# Side-chain swaps in a nanobody against a reactive intermediate/imine deaminase

The target is a reactive intermediate/imine deaminase from Actinomycetota.

Target sequence: MAEFITEGPGVPPAAGPYSAGVVSGDLCFLSGQIALDPDGAGLVGATTAEQIRQALRNLFAVAAAGGFAANEVVLINVLLTDVGDFPVVNDAYAAELPDGHRPARMTFQAAALPLGAKVEVQGFARHA

Starting nanobody, numbered sequentially: EVQLVESGGGLVQAGGSLRLSCVASGINISDHLMAWYRQPPGNERDWVATIYDDTTRYADSVKGRFTVSRDNAKNTLYLQMNSLEPEDTATYYCWDPYNNIWGQGTLVTVSS

Backbone model:
Amino acid sequence: MAEFITEGPGVPPAAGPYSAGVVSGDLCFLSGQIALDPDGAGLVGATTAEQIRQALRNLFAVAAAGGFAANEVVLINVLLTDVGDFPVVNDAYAAELPDGHRPARMTFQAAALPLGAKVEVQGFARHA
Amino acid sequence: EVQLVESGGGLVQAGGSLRLSCVASGINISDHLMAWYRQPPGNERDWVATIYDDTTRYADSVKGRFTVSRDNAKNTLYLQMNSLEPEDTATYYCWDPYNNIWGQGTLVTVSS
Repeated sequence: MAEFITEGPGVPPAAGPYSAGVVSGDLCFLSGQIALDPDGAGLVGATTAEQIRQALRNLFAVAAAGGFAANEVVLINVLLTDVGDFPVVNDAYAAELPDGHRPARMTFQAAALPLGAKVEVQGFARHA
Repeated sequence: EVQLVESGGGLVQAGGSLRLSCVASGINISDHLMAWYRQPPGNERDWVATIYDDTTRYADSVKGRFTVSRDNAKNTLYLQMNSLEPEDTATYYCWDPYNNIWGQGTLVTVSS
């Protein structure tokens, strides 16, 4: 019995035929998030570090809309358009995580991301 | 240390109103998405309302009757509950999903 998350405070409008997240039992599948302004404007932030901050906030807002706390997000994939941004991305990423929370992660370079975004994050949550 | 403390619950007759408060310490609520949940007797916790910045969202069962708000200067989250019904009887909790912190709850009993 799946619940589709399509809106909520801090959840950017969908840009295509997908849900921002899907809840199935104790699991939540979180769609990729770029640094979209939750109010529907364009991208927030000029740098990759600024963008990952907003993208993570969007990801956590979707999790919260599904009833999942930020420390219940146990996997975060990070897609970059320039892998040379790895150090600045890691600093901003760490600062946006709850204290002591370190999800599993995959990071790789994509040829491009939607709307010319510099970073996209995708996640998976589960209830403890 | 993050703490959330709810207050304002009590016994009220159907049709009445109550205002719940959730005082936060250890966080600045202006930076956080905050939510109200309720747990009716013998049931699971149900989502009631969420606020982040100026955006709010409500469960269908309370829409038009309940209003979530906050006072950033007092670091306090509010839930104004109007036109209360017996089905609104529950322990009400505030929740900070970012830190995964719940308050202790405040009991609201709505009598017919």

Every structure and effect on binding here is computed, not measured.

## I51V + Y98H

Binder I51 grazes target P9, while binder Y98 rests against target F60, E96 and P98 and hydrogen-bonds to the backbone of E96 and L97. How does a candidate with smaller residues at both positions fare?

Prediction: The effect is negative, and the starting design remains the current lead. V51 still grazes P9, but H98 keeps only P98, and binder D53 now lies near the like-charged target D39. Histidine probably covers too little of its patch, though the swaps are not separated.

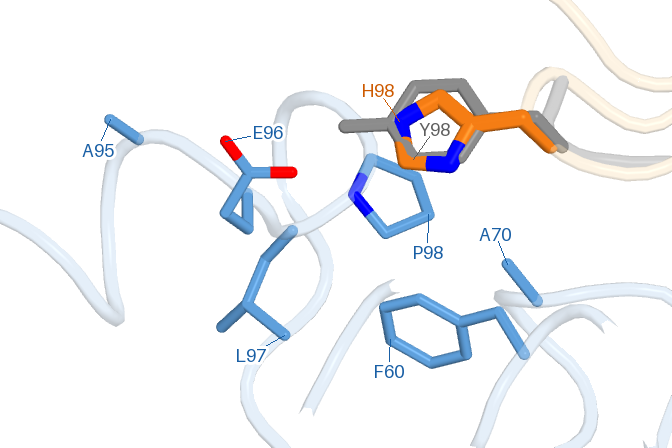
Y98H beside target F60, E96, L97 and P98, with the old side chain gray, the new one orange and target residues blue. Here and below, any dashes link polar atoms that lie close in one sampled model; the text counts only contacts that most of the models share.

## W95S + N100V

Binder W95 lies across target G67, F68 and A69. Binder N100 touches target A69 and hydrogen-bonds to N71. What follows from serine and valine here?

Prediction: A strongly negative effect. The candidate has no reliable placement on the target. Serine lacks tryptophan's broad face and valine lacks asparagine's hydrogen-bonding amide, so either loss could be responsible.

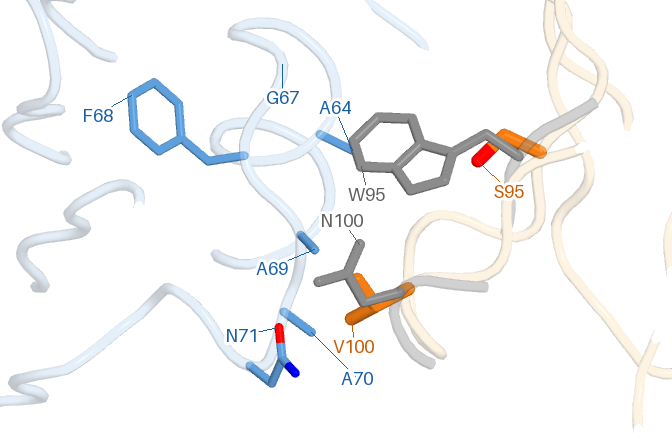
W95S and N100V with target G67, F68, A69 and N71.

## Y98R + N100R

Binder Y98 meets target F60, E96 and P98, and binder N100 meets A69 and N71. What do two arginines do in their place?

Prediction: The effect is sharply negative, with no dependable binding geometry. Although target E96 is acidic, long charged chains may be poor substitutes for a flat ring and a short amide.

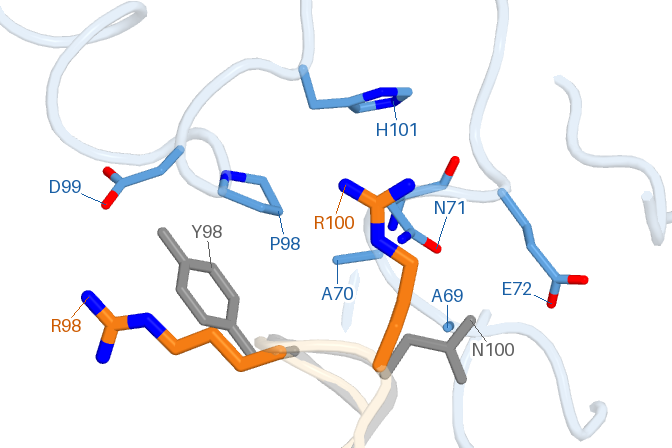
Y98R and N100R, superimposed on the earlier design's pose, near target A69, N71 and P98.

## Y52K + T55S

In the binder's CDR2 loop, Y52 touches target P9 and G10, and T55 touches P9. How do lysine and serine compare?

Prediction: The effect is positive, and this candidate becomes the current lead. K52 and S55 meet the same target residues as their predecessors, so the contacts do not explain the gain. Slimmer side chains may settle more easily against this loop, but neither swap can claim the credit alone.

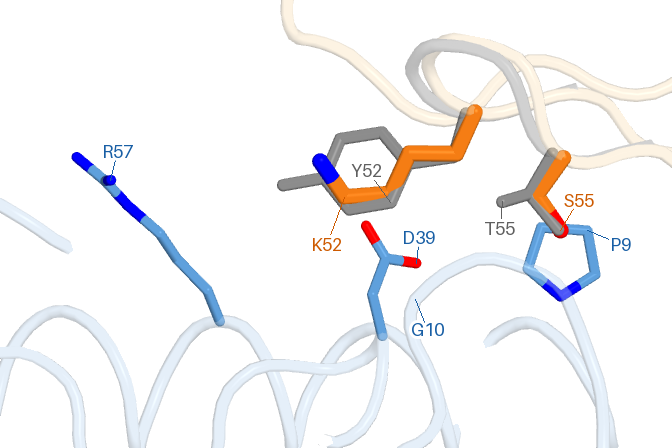
Y52K and T55S with target P9, G10, D39 and R57.

## L33V + S55I

Binder L33, in CDR1, sits against A61 and A64 on a target helix, and binder S55 touches P9. What if the first shrinks and the second grows?

Prediction: This pair has a large negative effect. The nanobody takes a different pose, in which neither new residue holds a consistent contact. Valine may fall short of the alanines, or isoleucine may crowd P9.

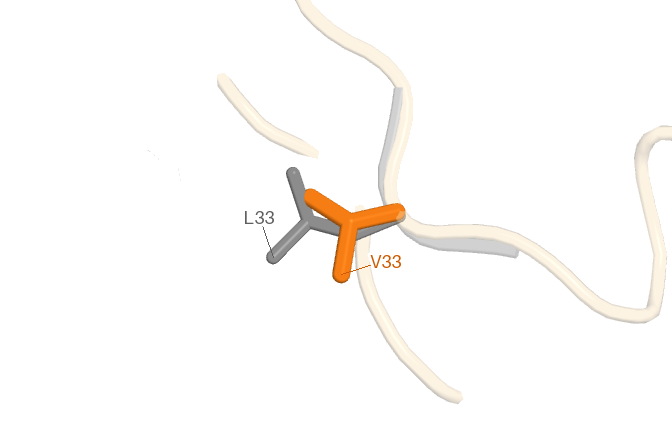
L33V, with the old binder superimposed on the new pose and no target residue near enough to draw.

## L33Q + Y98W

Binder L33 covers target A61 and A64, while binder Y98 contacts F60, P98 and the E96–L97 backbone. How does a polar residue at 33 combine with a larger ring at 98?

Prediction: The result is strongly negative. Q33 only brushes P9, A61 and A64, and its amide is probably ill suited to alanine methyl groups. W98 reaches F60, A70, E96, L97 and P98 but lacks tyrosine's hydrogen bonds.

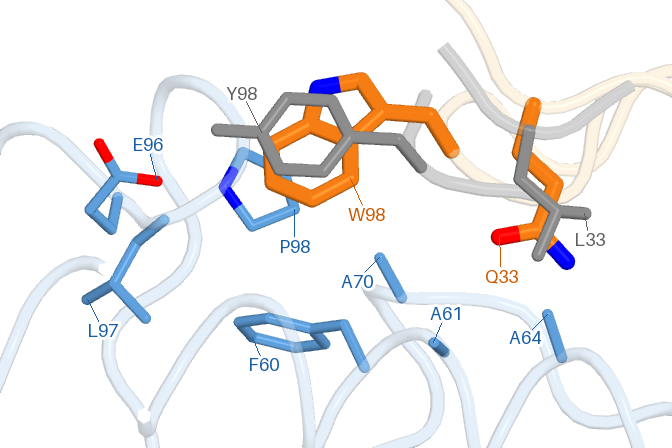
L33Q and Y98W with target F60, A61, A64, A70, E96, L97 and P98.

## Y98W

What does tryptophan do on its own in place of binder Y98, which lies against target F60, E96 and P98?

Prediction: Its effect is negative, though milder than alongside L33Q, which suggests that glutamine carries its own cost. W98 again adds packing against A70 and L97 and gives up the backbone hydrogen bonds. The double ring may fit awkwardly despite touching more of the target.

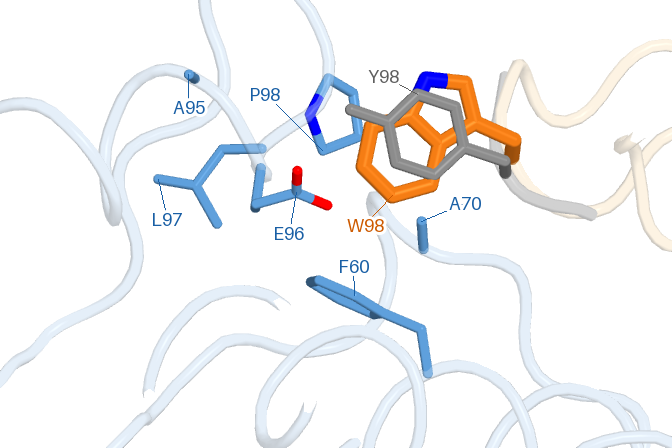
Y98W among target F60, A70, E96, L97 and P98.

## K52F

Binder K52 runs alongside target P9 and G10. How does phenylalanine compare there?

Prediction: The swap comes out negative. F52 touches the same residues, so contacts give no explanation. Lysine's flexibility or charge may suit this spot better than a ring, which would agree with the earlier gain when tyrosine was replaced.

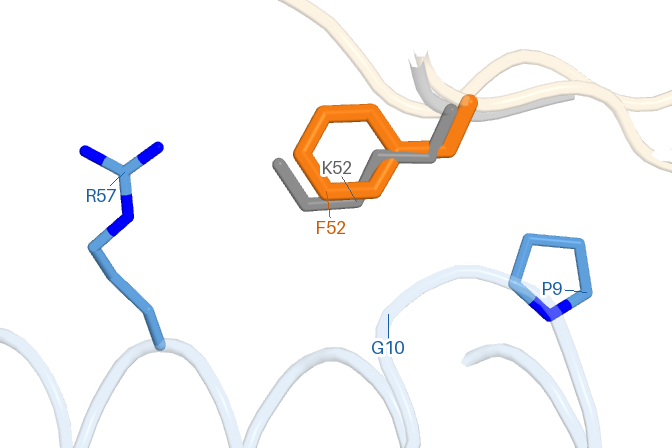
K52F near target P9, G10 and R57.

## Y98I + N100P

Binder Y98 hydrogen-bonds to the target backbone at E96 and L97, and binder N100 to target N71. What happens with two nonpolar residues in this stretch of CDR3?

Prediction: The effect is heavily negative. The pose changes, leaving I98 against P9 and binder P100 without a lasting contact. Losing the ring, losing the amide or constraining the backbone with proline could each unseat the loop.

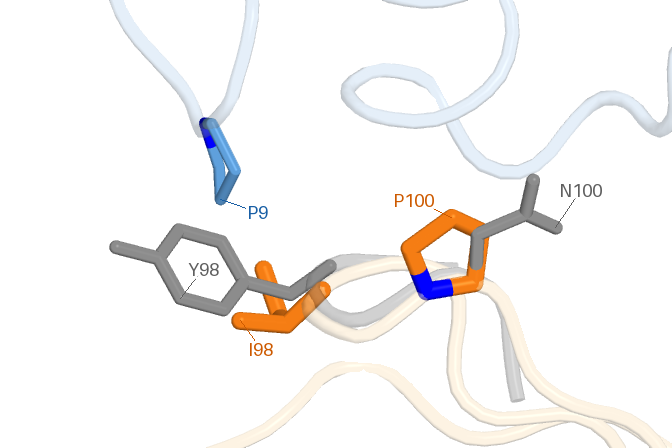
Y98I and N100P near target P9, with the old binder superimposed on the new pose.

## Y98F

Binder Y98 sets its ring against target F60, E96 and P98 while hydrogen-bonding to the nearby backbone. What does removing just its hydroxyl do?

Prediction: A positive effect, so F98 joins K52 and S55 in the current lead. The hydrogen bonds disappear, and the ring contacts F60, A70, E96, L97 and P98. Tryptophan reaches those same residues yet fares worse, so the likely advantage is a nonpolar ring of suitable size and shape.

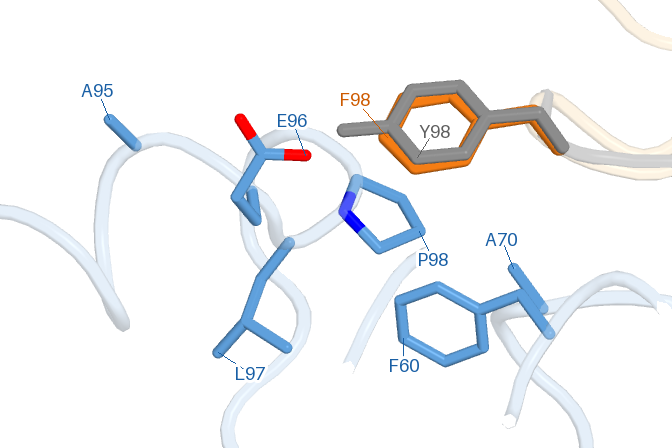
Y98F among target F60, A70, E96, L97 and P98.

## R57N + N100W

In the current lead, binder R57 leans on target E7 and P9, and binder N100 contacts A69 and N71. How do asparagine at 57 and tryptophan at 100 fare?

Prediction: The effect is strongly negative, and no trustworthy pose emerges. Tryptophan may be too bulky beside N71, or asparagine too short and polar for P9. Every candidate replacing N100 so far has fared badly, but each also carries a second swap.

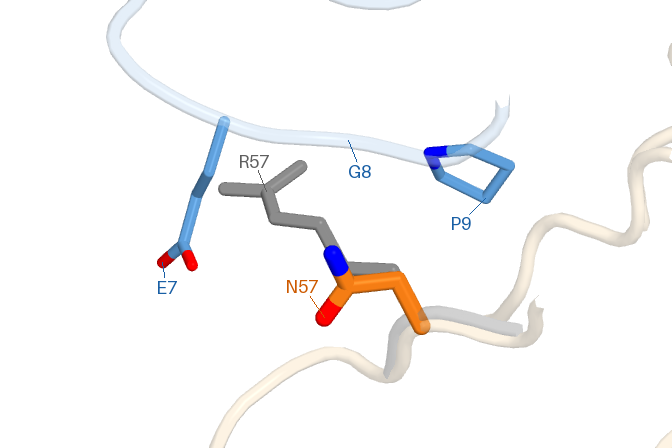
R57N, superimposed on the earlier design's pose, beside target E7, G8 and P9.

## L33Y + F98L

Binder L33 meets target A61 and A64, and binder F98 occupies the patch between F60 and P98. What if 33 becomes aromatic and 98 aliphatic?

Prediction: A large negative effect follows, and the nanobody's placement becomes uncertain. Tyrosine may be too big against the helix, while leucine may not reproduce phenylalanine's flat contact surface.

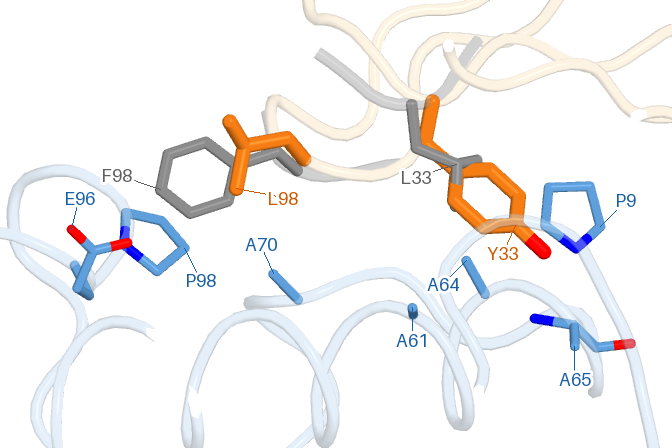
L33Y and F98L with target A61, A64, A70, E96 and P98.

## T56N

Binder T56 makes only glancing contact with target P9. What is the effect of asparagine here?

Prediction: It is negative. N56 grazes P9 just as lightly, and binder R57 gains a contact with target G8, neither of which explains the decline. Threonine's branched side chain may help maintain the local backbone shape.

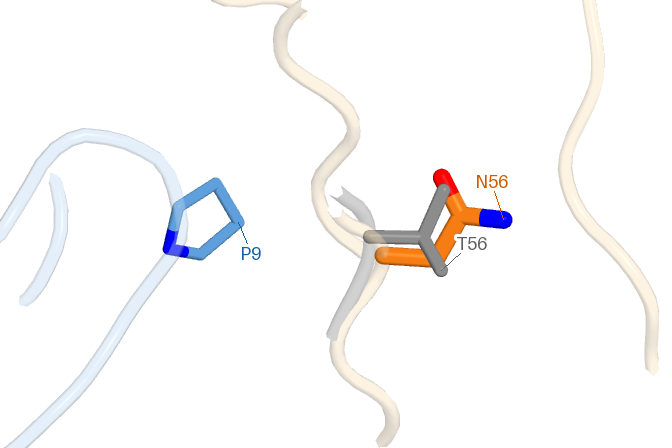
T56N beside target P9.

## T56L + F98V

Binder T56 skims target P9, while binder F98 contacts F60, A70 and E96 through P98. How does a candidate with leucine and valine compare?

Prediction: The effect is severely negative. The pose shifts, V98 lands on P9 and L56 has no persistent partner. Binder L33 also loses target A61, and binder K52 loses P9 and G10. Valine is plausibly too small to anchor CDR3, though L56 may contribute.

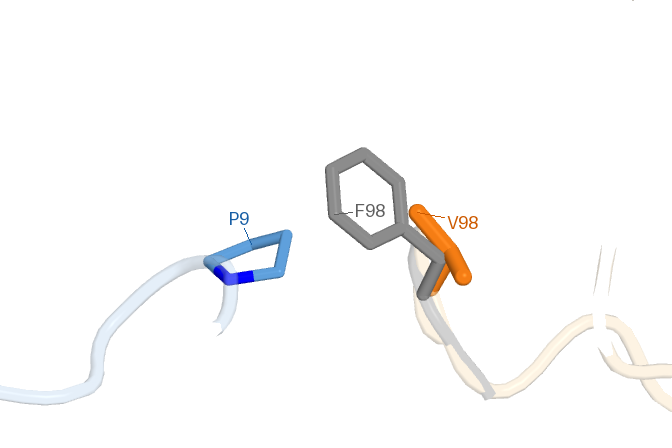
F98V near target P9, with the old binder superimposed on the new pose.

## W95L + F98Y

Binder W95 spans target G67, F68 and A69, and binder F98 sits by F60 and P98. What happens with leucine at 95 and tyrosine restored at 98?

Prediction: The pair is strongly negative. In an altered pose, L95 retains only A69 and Y98 moves to P9. Because earlier designs hold their pose with Y98, losing tryptophan's broad surface is the likelier cause.

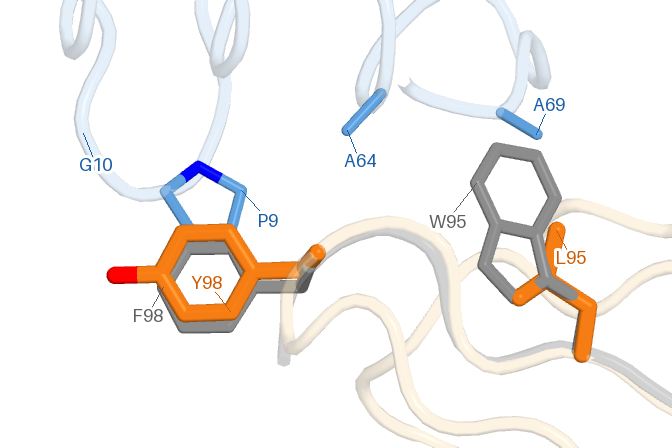
W95L and F98Y near target P9, G10, A64 and A69, with the old binder superimposed on the new pose.

## L33I + R57L

Binder L33 touches target A61 and A64, and binder R57 touches E7 and P9. How do isoleucine and leucine perform there?

Prediction: The effect is positive, and both swaps enter the current lead. Each keeps its predecessor's partners, while binder K52 loses G10, so the contacts leave the gain unexplained. Isoleucine preserves leucine's size and nonpolar character, and L57 may suit the proline ring, but their contributions cannot be separated.

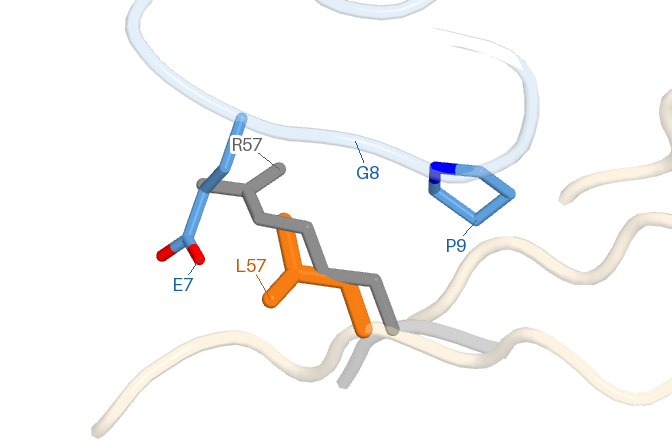
R57L beside target E7, G8 and P9.

## P97E

Binder P97 rests on target A64 and forms a backbone-to-backbone hydrogen bond with A70. What does glutamate do here?

Prediction: This single swap has a large negative effect. E97 keeps those interactions, adds contact with A69 and A70, and makes a further hydrogen bond to the A70 backbone. Binder K52 regains G10, but binder F98 loses target F60 and A70. Proline's rigidity probably positions the neighboring ring, and a charge among alanines may also be costly.

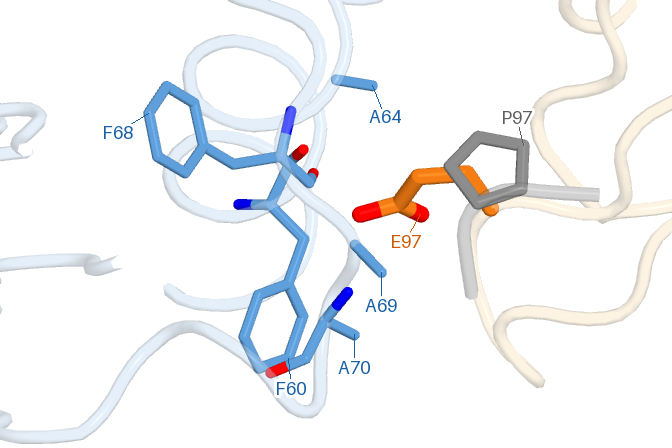
P97E with target F60, A64, F68, A69 and A70.

## The resulting design

The best design carries L33I + Y52K + T55S + R57L + Y98F. Its predicted effect relative to the start is strongly positive, and its interface is modelled with confidence.

Final sequence: EVQLVESGGGLVQAGGSLRLSCVASGINISDHIMAWYRQPPGNERDWVATIKDDSTLYADSVKGRFTVSRDNAKNTLYLQMNSLEPEDTATYYCWDPFNNIWGQGTLVTVSS

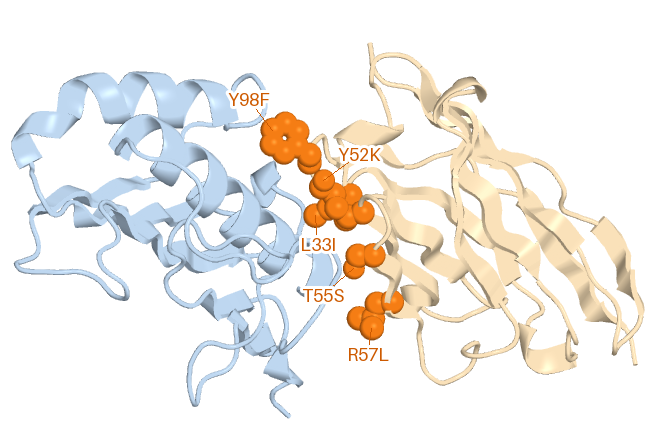
The final complex, with the target pale blue, the binder pale orange and side chains that differ from the start as orange spheres.

## What this target wants from a binder

The predictions favor a largely nonpolar interface centered on CDR3. At binder position 98, phenylalanine best suits the patch formed by target F60, A70, E96, L97 and P98, ahead of tyrosine and then tryptophan. Binder P97 appears to hold that ring in place. The predictions also favor keeping broad W95 over target G67 through A69, and the N100 amide beside target N71, although both are replaced only in paired swaps.

Against target A61 and A64, binder position 33 does best with isoleucine or leucine. Around target P9, the favored binder combination is K52, S55, T56 and L57, with the untested T50 also in contact.

The predictions argue against glutamate at 97, phenylalanine at 52 and asparagine at 56. With less certainty, since these come in pairs, they disfavor histidine or nonaromatic residues at 98 and smaller, polar or aromatic ones at 33. Extra contacts and hydrogen bonds do not by themselves improve predicted binding, and fit appears to matter more.